A Minibinder for the GCN5 N-Acetyltransferase of Bifidobacterium psychraerophilum

The surface that the binder covers on this GCN5 N-acetyltransferase runs from a helix, through a short turn, onto two strands and a neighboring loop. It offers nonpolar side chains, exposed backbone groups and a few charges. The binder is a helical protein of 77 residues. All structures and effects described here come from computation, not from experiment.

Target sequence: MGSNRTERLLLSRPTVDDLDVVHKLHADPRVWTHLPQGRHTSLEESRSMLKGWITDWDHEGIGYWIIRDLNEAFVGVGGIRMRHGCWNIYYRLAPEQWHHGYATEIARKALSTAHSLHPNMPVIINVLERNTASVRVAAHLGLLLVARDEDGSAANAERCIYADRPVEQSLVDAFLS

Starting binder sequence: MEDGFDEPLTEEEFKLYKLFNKKMQEFSKDPKFAKNYAKLFEKGSKLFKKFLKENKGKSYEELEKLLKKMIKENFEK

On the binder's first helix, Glu11 forms a salt bridge with target Arg136, and Phe14 lies against the target helix. Tyr17 packs against target Ala139 and Tyr162 and hydrogen-bonds to the backbone of Leu143. Asn21 and Gln25 bond to the backbone of target Leu145, while Lys29 pairs with target Glu150. From the second helix, Phe41 covers target Leu144, Val146 and Asp164 through Pro166, and Ser45 also rests on Leu144.

Each variant is compared with the working design, the best so far. Substituted positions always belong to the binder.

The first variant changes Phe5 to Tyr, Phe20 to Val and Lys53 to Glu, none of which has a lasting contact with the target. The predicted effect on binding is unfavorable, and the starting sequence stays. No reliable binding arrangement emerges, a result the original contacts do not explain.

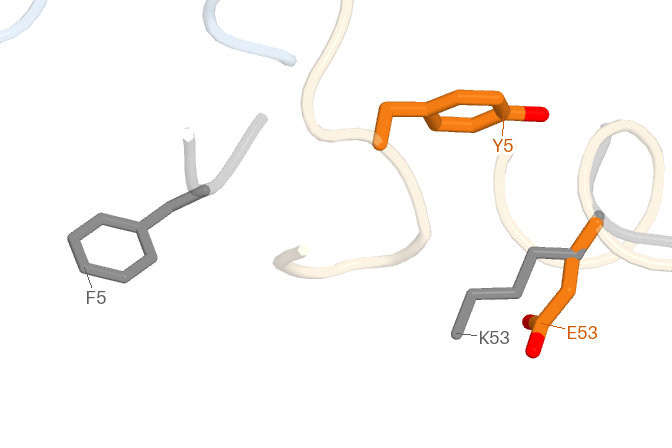
Phe5 to Tyr and Lys53 to Glu are overlaid with no target residue nearby; close-ups show old side chains gray, new ones orange and target residues blue. These views use one predicted model apiece and draw its polar contacts as dashes; the description keeps to bonds found in a majority of the models.

The next variant combines Asn21 to Tyr, Ala38 to Phe and Phe41 to Asn. Asn21 bonds to the target's Leu145 backbone, Ala38 grazes target Pro166, and Phe41 covers the patch beside it. This is predicted to be a much weaker binder and is set aside. Its placement is uncertain. A small polar Asn probably cannot replace a ring on a largely nonpolar surface, though either bulky newcomer could also interfere.

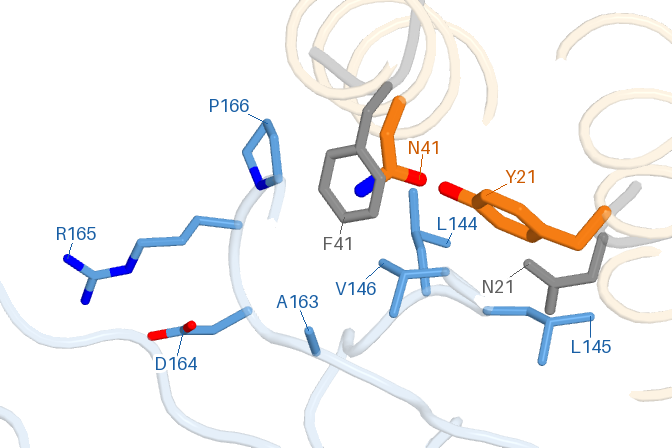
Phe41 to Asn and Asn21 to Tyr are overlaid near target Leu144, Leu145, Val146 and Pro166.

Phe5 to Tyr returns, now with Asp30 to Asn, Ala38 to Ser and Met70 to Phe. Of the old residues, only Ala38 reaches the target, lightly, at Pro166. Given these substitutions, the binder is expected to bind better, and this becomes the working design. Tyr5 brushes target Arg108, Ser38 keeps the light touch on Pro166, and Phe41 loses target Asp164. Such small differences do not account for the gain.

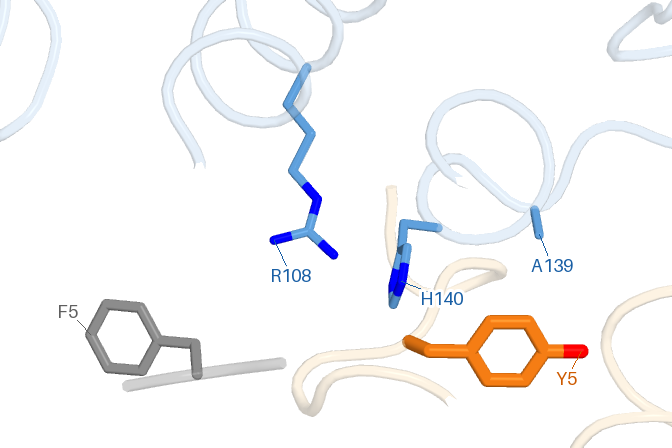
Phe5 to Tyr is overlaid near target Arg108, Ala139 and His140.

Gly44 to Ala is then paired with Leu67 to Phe. Gly44 just reaches target Leu144, while Leu67, on the third helix, has no stable target contact. The computed effect is favorable, and both are carried forward. The binder shifts, Ala44 still only skims Leu144, and the bridge from Lys29 to target Glu150 disappears. Alanine favors a helix more than glycine does, so a steadier second helix is plausible, but Phe67 may contribute too.

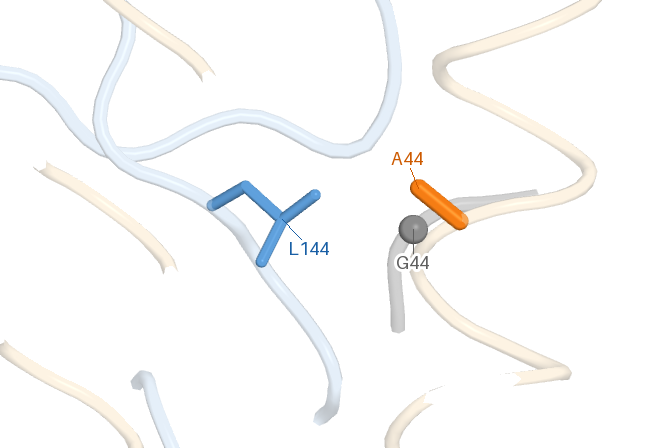
Gly44 to Ala is shown beside target Leu144.

Another variant makes Glu2 to Gln, Tyr17 to Val, Asn21 to Leu and Tyr37 to Ile. Glu2 lies against target Leu93 and Ala103, and Tyr37 against target Pro166, while Tyr17 and Asn21 hold their backbone hydrogen bonds. The result is a far weaker binder in the prediction and is dropped. No dependable complex is found. Val and Leu side chains cannot form hydrogen bonds, which may leave the target's backbone groups without partners.

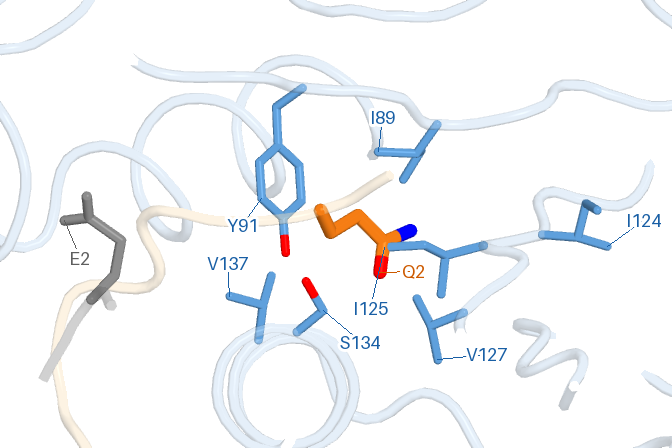
Glu2 to Gln is overlaid near target Ile89, Tyr91, Val127 and Ser134.

Next come Met1 to His, Thr10 to Asp, Asn21 to Val and Tyr37 to Met. Met1 and Thr10 graze target Trp98 and Arg136, respectively; Asn21 bonds to target Leu145, and Tyr37 rests on target Pro166. So altered, the binder will likely bind much worse, and it is not kept. Its position is unresolved. Both the amide at 21 and the ring at 37 are again removed, so their contributions cannot be separated.

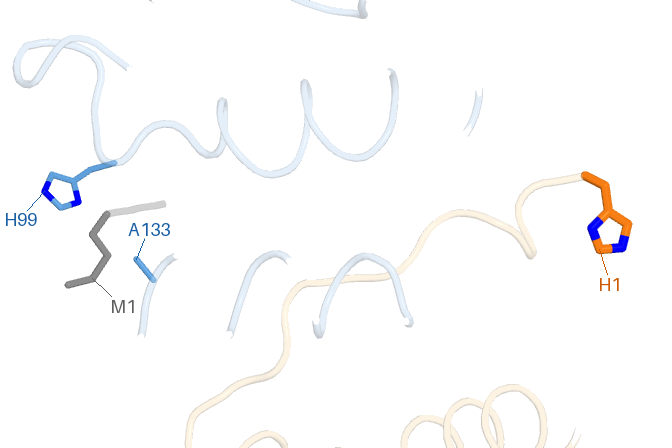
Met1 to His is overlaid near target His99 and Ala133.

Leu9 to Ile is tried with Tyr17 to Ala. Leu9 bonds through its backbone to target Arg136 and packs against Ala139 and His140; Tyr17 spans target Ala139, Leu143 and Tyr162. The modelled effect is strongly unfavorable, and the working design stands. The variant cannot be placed with confidence. Ala lacks both the ring and the hydroxyl of Tyr, a likelier cause than the conservative change at 9, though neither is tested alone.

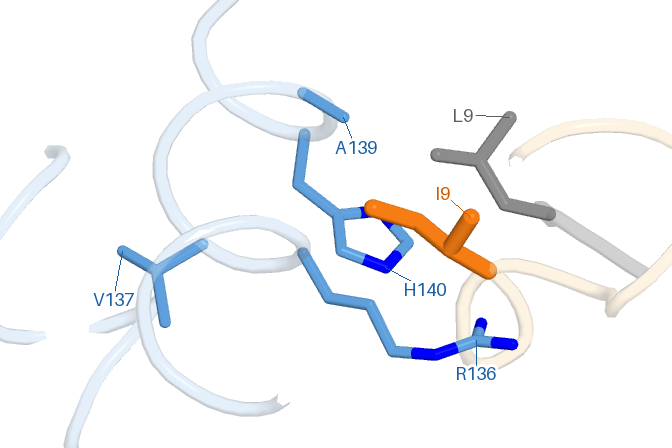
Leu9 to Ile is overlaid near target Arg136, Ala139 and His140.

Phe20 to Val now accompanies Lys23 to Gln and Asn74 to Glu. Phe20 by this point packs against target Leu144, and the other two make no persistent contact. This variant is predicted to be a stronger binder and becomes the working design. Val20 only grazes Leu144, but Leu9, Tyr17 and Phe48 gain packing against target Arg136, Val135 and Ala139, respectively. The smaller residue may let the binder settle against the target helix. Val20 also appeared in the first variant, so its effect may depend on the accompanying sequence.

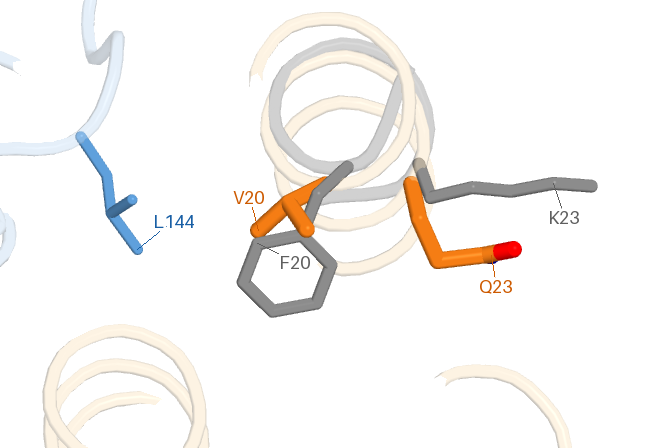
Phe20 to Val and Lys23 to Gln are shown with target Leu144.

The following variant carries Glu2 to Arg, Tyr5 to Phe, Ser38 to Leu and Phe41 to His. Glu2 brushes target His99 and Arg136, Tyr5 has no firm contact, Ser38 packs against target Pro166, and Phe41 now covers target Ala163 and Asp164 as well as its other partners. With these changes the binder is expected to bind far worse, and they are discarded.

The binder moves: Arg2 reaches target His115, Phe5 meets target His140 and Gly142, and Leu38 lies on target Pro166 and Val167. His41, however, loses target Ala163 and Asp164, and Leu9, Tyr17 and Tyr37 each give up some packing. New contacts apparently fail to compensate, perhaps because the smaller, more polar ring covers the patch less well.

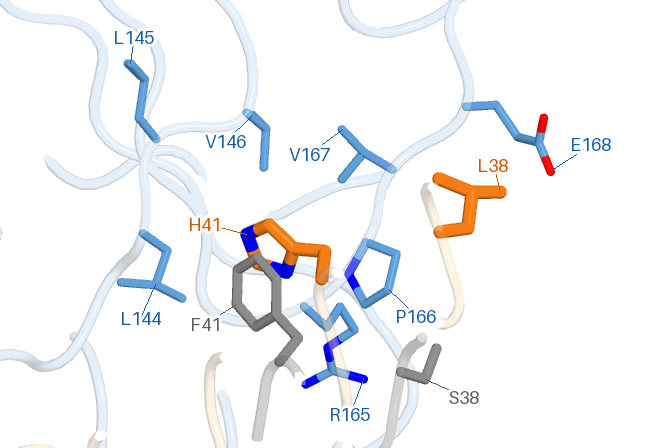
Phe41 to His and Ser38 to Leu are shown with target Leu144, Val146, Pro166 and Val167.

Gly4 to Leu is combined with Tyr5 to Phe. Gly4 lightly touches target His100, and Tyr5 has no regular partner. The calculated effect on binding is unfavorable, so neither is retained. Leu4 grazes target Arg108, Phe5 finds no partner, and Phe41 loses target Ala163. How these loop changes would act on that patch is unclear.

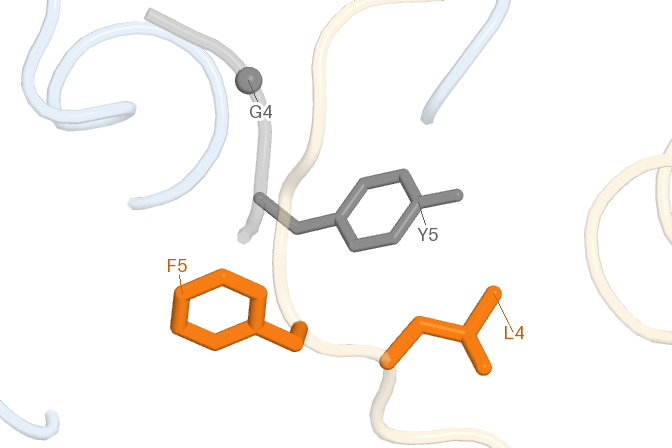
Tyr5 to Phe and Gly4 to Leu are overlaid, with no target residue close enough to draw.

Gly4 to Leu is also tried with Glu2 to Lys, replacing slight contacts with target His99, His100 and Arg136. The variant is predicted to be about as effective a binder, and the working design is unchanged. The binder shifts, with Lys2 skimming target Thr33 and Leu4 skimming target Trp98, His99 and Ala133. This end of the chain seems to trade one glancing contact for another.

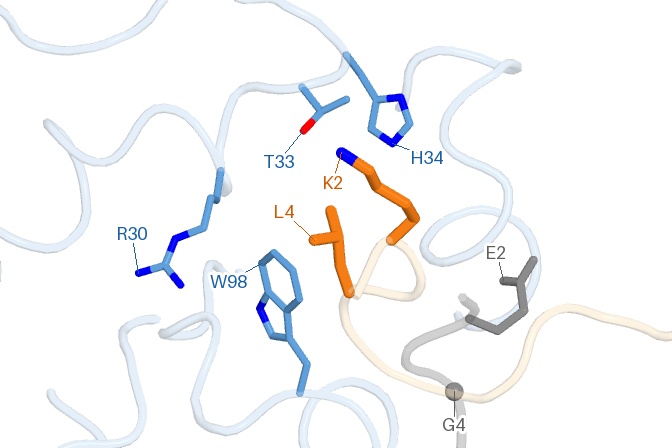
Glu2 to Lys and Gly4 to Leu are overlaid near target Arg30, Thr33, His34 and Trp98.

Asp3 to Glu comes with Ala44 to Arg. Asp3 brushes the target loop from His99 to Gly101, and Ala44 sits at the edge of target Leu144. Given this pair, the binder will likely bind much worse, and it is passed over. No convincing arrangement results. Glu preserves the charge of Asp, so suspicion falls on a long, charged Arg beside a leucine.

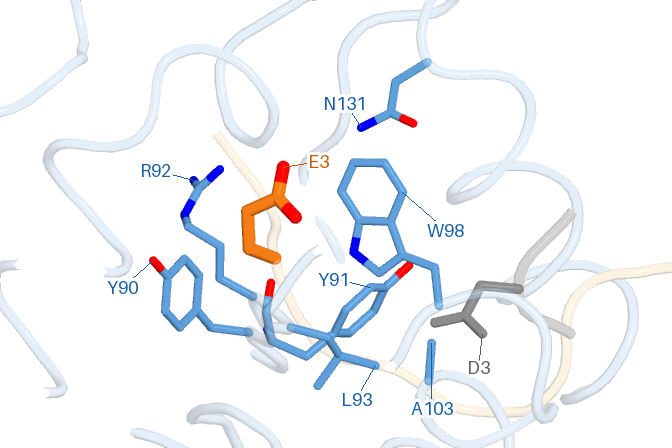
Asp3 to Glu is overlaid near target Tyr91, Arg92, Leu93 and Trp98.

Glu2 to Arg is next paired with Phe14 to Ile. Glu2 has its faint contacts with target His99 and Arg136, while Phe14 packs against target Val135 and Arg136. The predicted effect is essentially null, and the pair is not adopted. The binder shifts, Arg2 grazes target His99 through Gly101, and Ile14 keeps Arg136 but loses Val135. A nonaromatic hydrophobic residue appears adequate at 14, at least in this combination.

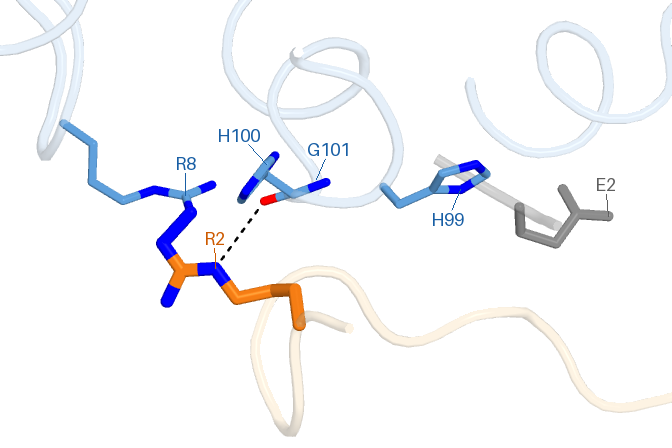
Glu2 to Arg is overlaid near target Arg8, His99, His100 and Gly101.

A further variant has Glu2 to Asp, Phe14 to Tyr and Phe41 to Gly. Glu2 is peripheral, Phe14 lies on the target helix, and Phe41 covers the patch around target Leu144. It is computed to be a far weaker binder and is left behind. The complex is poorly defined. Glycine both vacates the patch and tends to loosen a helix, so the result says little about Tyr14.

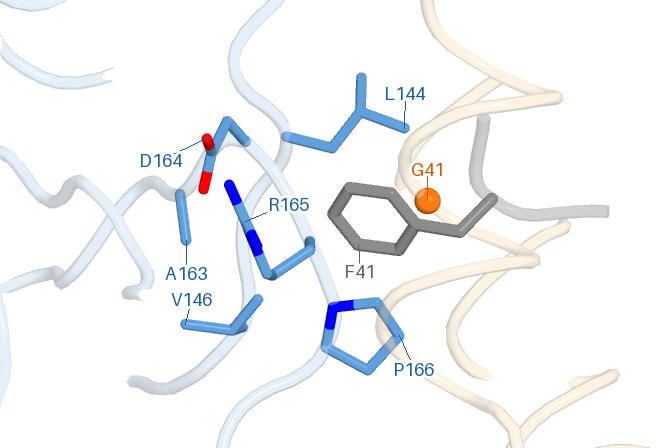
Phe41 to Gly is overlaid near target Leu144, Val146 and Ala163 through Pro166.

Asp3 to Lys, Phe41 to Ser and Ser45 to Gln are made together. Asp3 skims the target's His99 loop; Phe41 and Ser45 both pack against target Leu144, and Ser45 also bonds to the backbone of target Gly142. With them, the binder is expected to bind much worse, and they are not kept. No trustworthy placement appears. Ser is probably too small to stand in for Phe, and Gln may be too long to preserve the bond at 45.

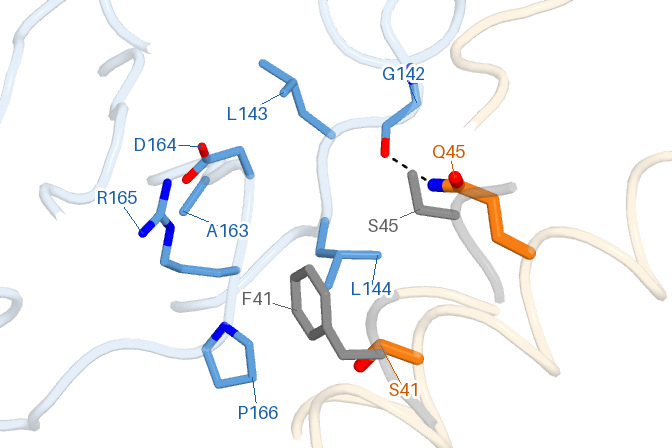
Phe41 to Ser and Ser45 to Gln are shown with target Gly142, Leu144 and Pro166.

Another set comprises Glu2 to Asp, Asp3 to Asn, Leu9 to Pro and Ala44 to Ile. Glu2, Asp3 and Ala44 touch the target only lightly, whereas Leu9 lies against target Arg136, Ala139 and His140. The predicted effect is strongly unfavorable, and the working design remains. The binder's location is uncertain. Proline may distort the backbone that bonds to Arg136, and branched Ile may crowd target Leu144.

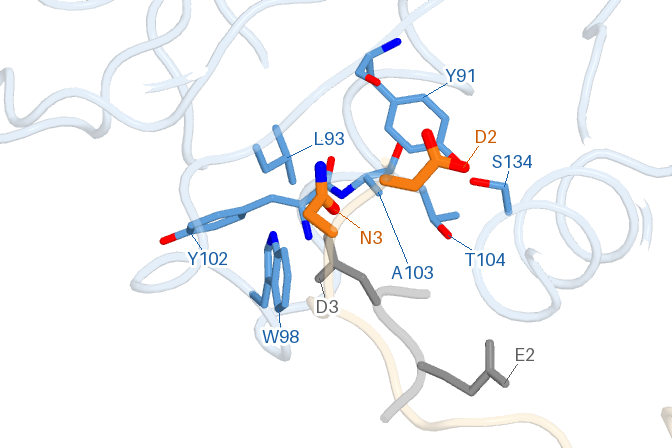
Asp3 to Asn and Glu2 to Asp are overlaid near target Tyr91, Leu93, Trp98 and Ala103.

Met1 to Asn and Asp3 to Leu are combined with Phe41 to Gln. Met1 and Asp3 graze target His99, while Phe41 makes its broad contact from target Leu144 to Pro166. This variant is modelled as a much weaker binder and is dropped. It has no well-defined position. A flexible polar amide presumably covers this surface poorly, consistent with every other replacement of Phe41.

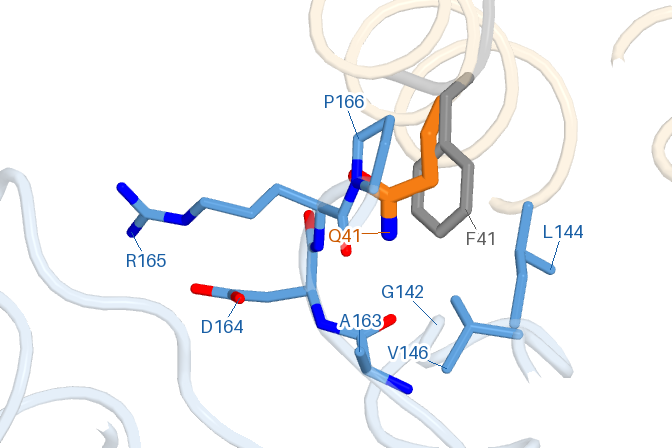
Phe41 to Gln is overlaid near target Leu144, Val146, Arg165 and Pro166.

Glu11 to His is tried with Ala44 to Arg. Glu11 forms the salt bridge with target Arg136, and Ala44 borders target Leu144. Given both, the binder will likely bind far worse, and neither is retained. No reliable complex is obtained. His cannot supply the negative charge, but Arg44 accompanied an earlier large predicted loss, so the bridge's own worth remains uncertain.

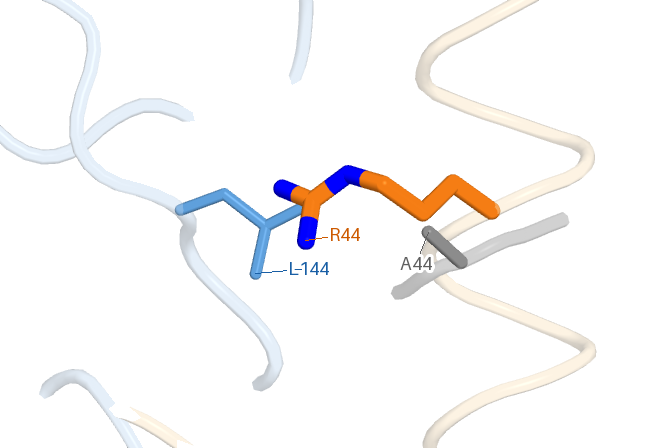
Ala44 to Arg is overlaid beside target Leu144.

The best design overall carries Phe5 to Tyr, Phe20 to Val, Lys23 to Gln, Asp30 to Asn, Ala38 to Ser, Gly44 to Ala, Leu67 to Phe, Met70 to Phe and Asn74 to Glu. It is predicted to bind far better than the starting design, with a confidently modelled interface.

Final binder sequence: MEDGYDEPLTEEEFKLYKLVNKQMQEFSKNPKFAKNYSKLFEKASKLFKKFLKENKGKSYEELEKLFKKFIKEEFEK

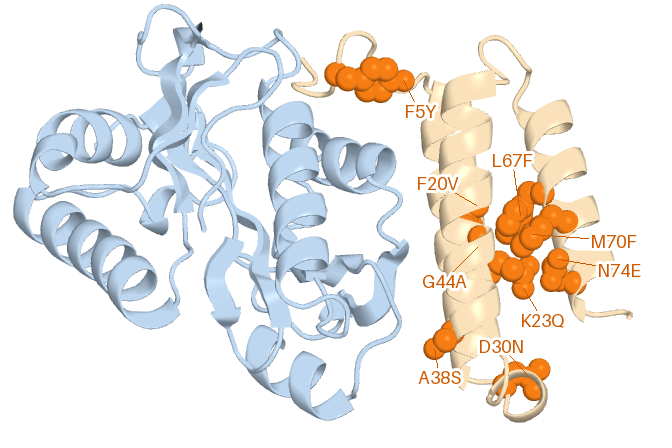
The final complex shows the target in pale blue, the binder in pale orange and the substituted side chains as orange spheres.

The predictions favor a binder with Phe41 across the target's Leu144, Val146 and Pro166 patch, flanked by Tyr37 and Ser38. They favor side chains that bond to exposed target backbone: Tyr17 to Leu143, Asn21 to Leu145 and Ser45 to Gly142. Along the target helix, the preferred design places nonpolar residues at binder positions 9, 14 and 48, and acidic Glu11 opposite target Arg136. Small residues at 20 and 44 appear to suit the edge of target Leu144, while the binder's first few residues provide no consistent anchor.

The predictions disfavor small or polar replacements for Phe41, loss of hydrogen bonding at 17 or 21, and bulk at 44. Because every variant changes several residues, these preferences are inferences, best supported where the same pattern recurs.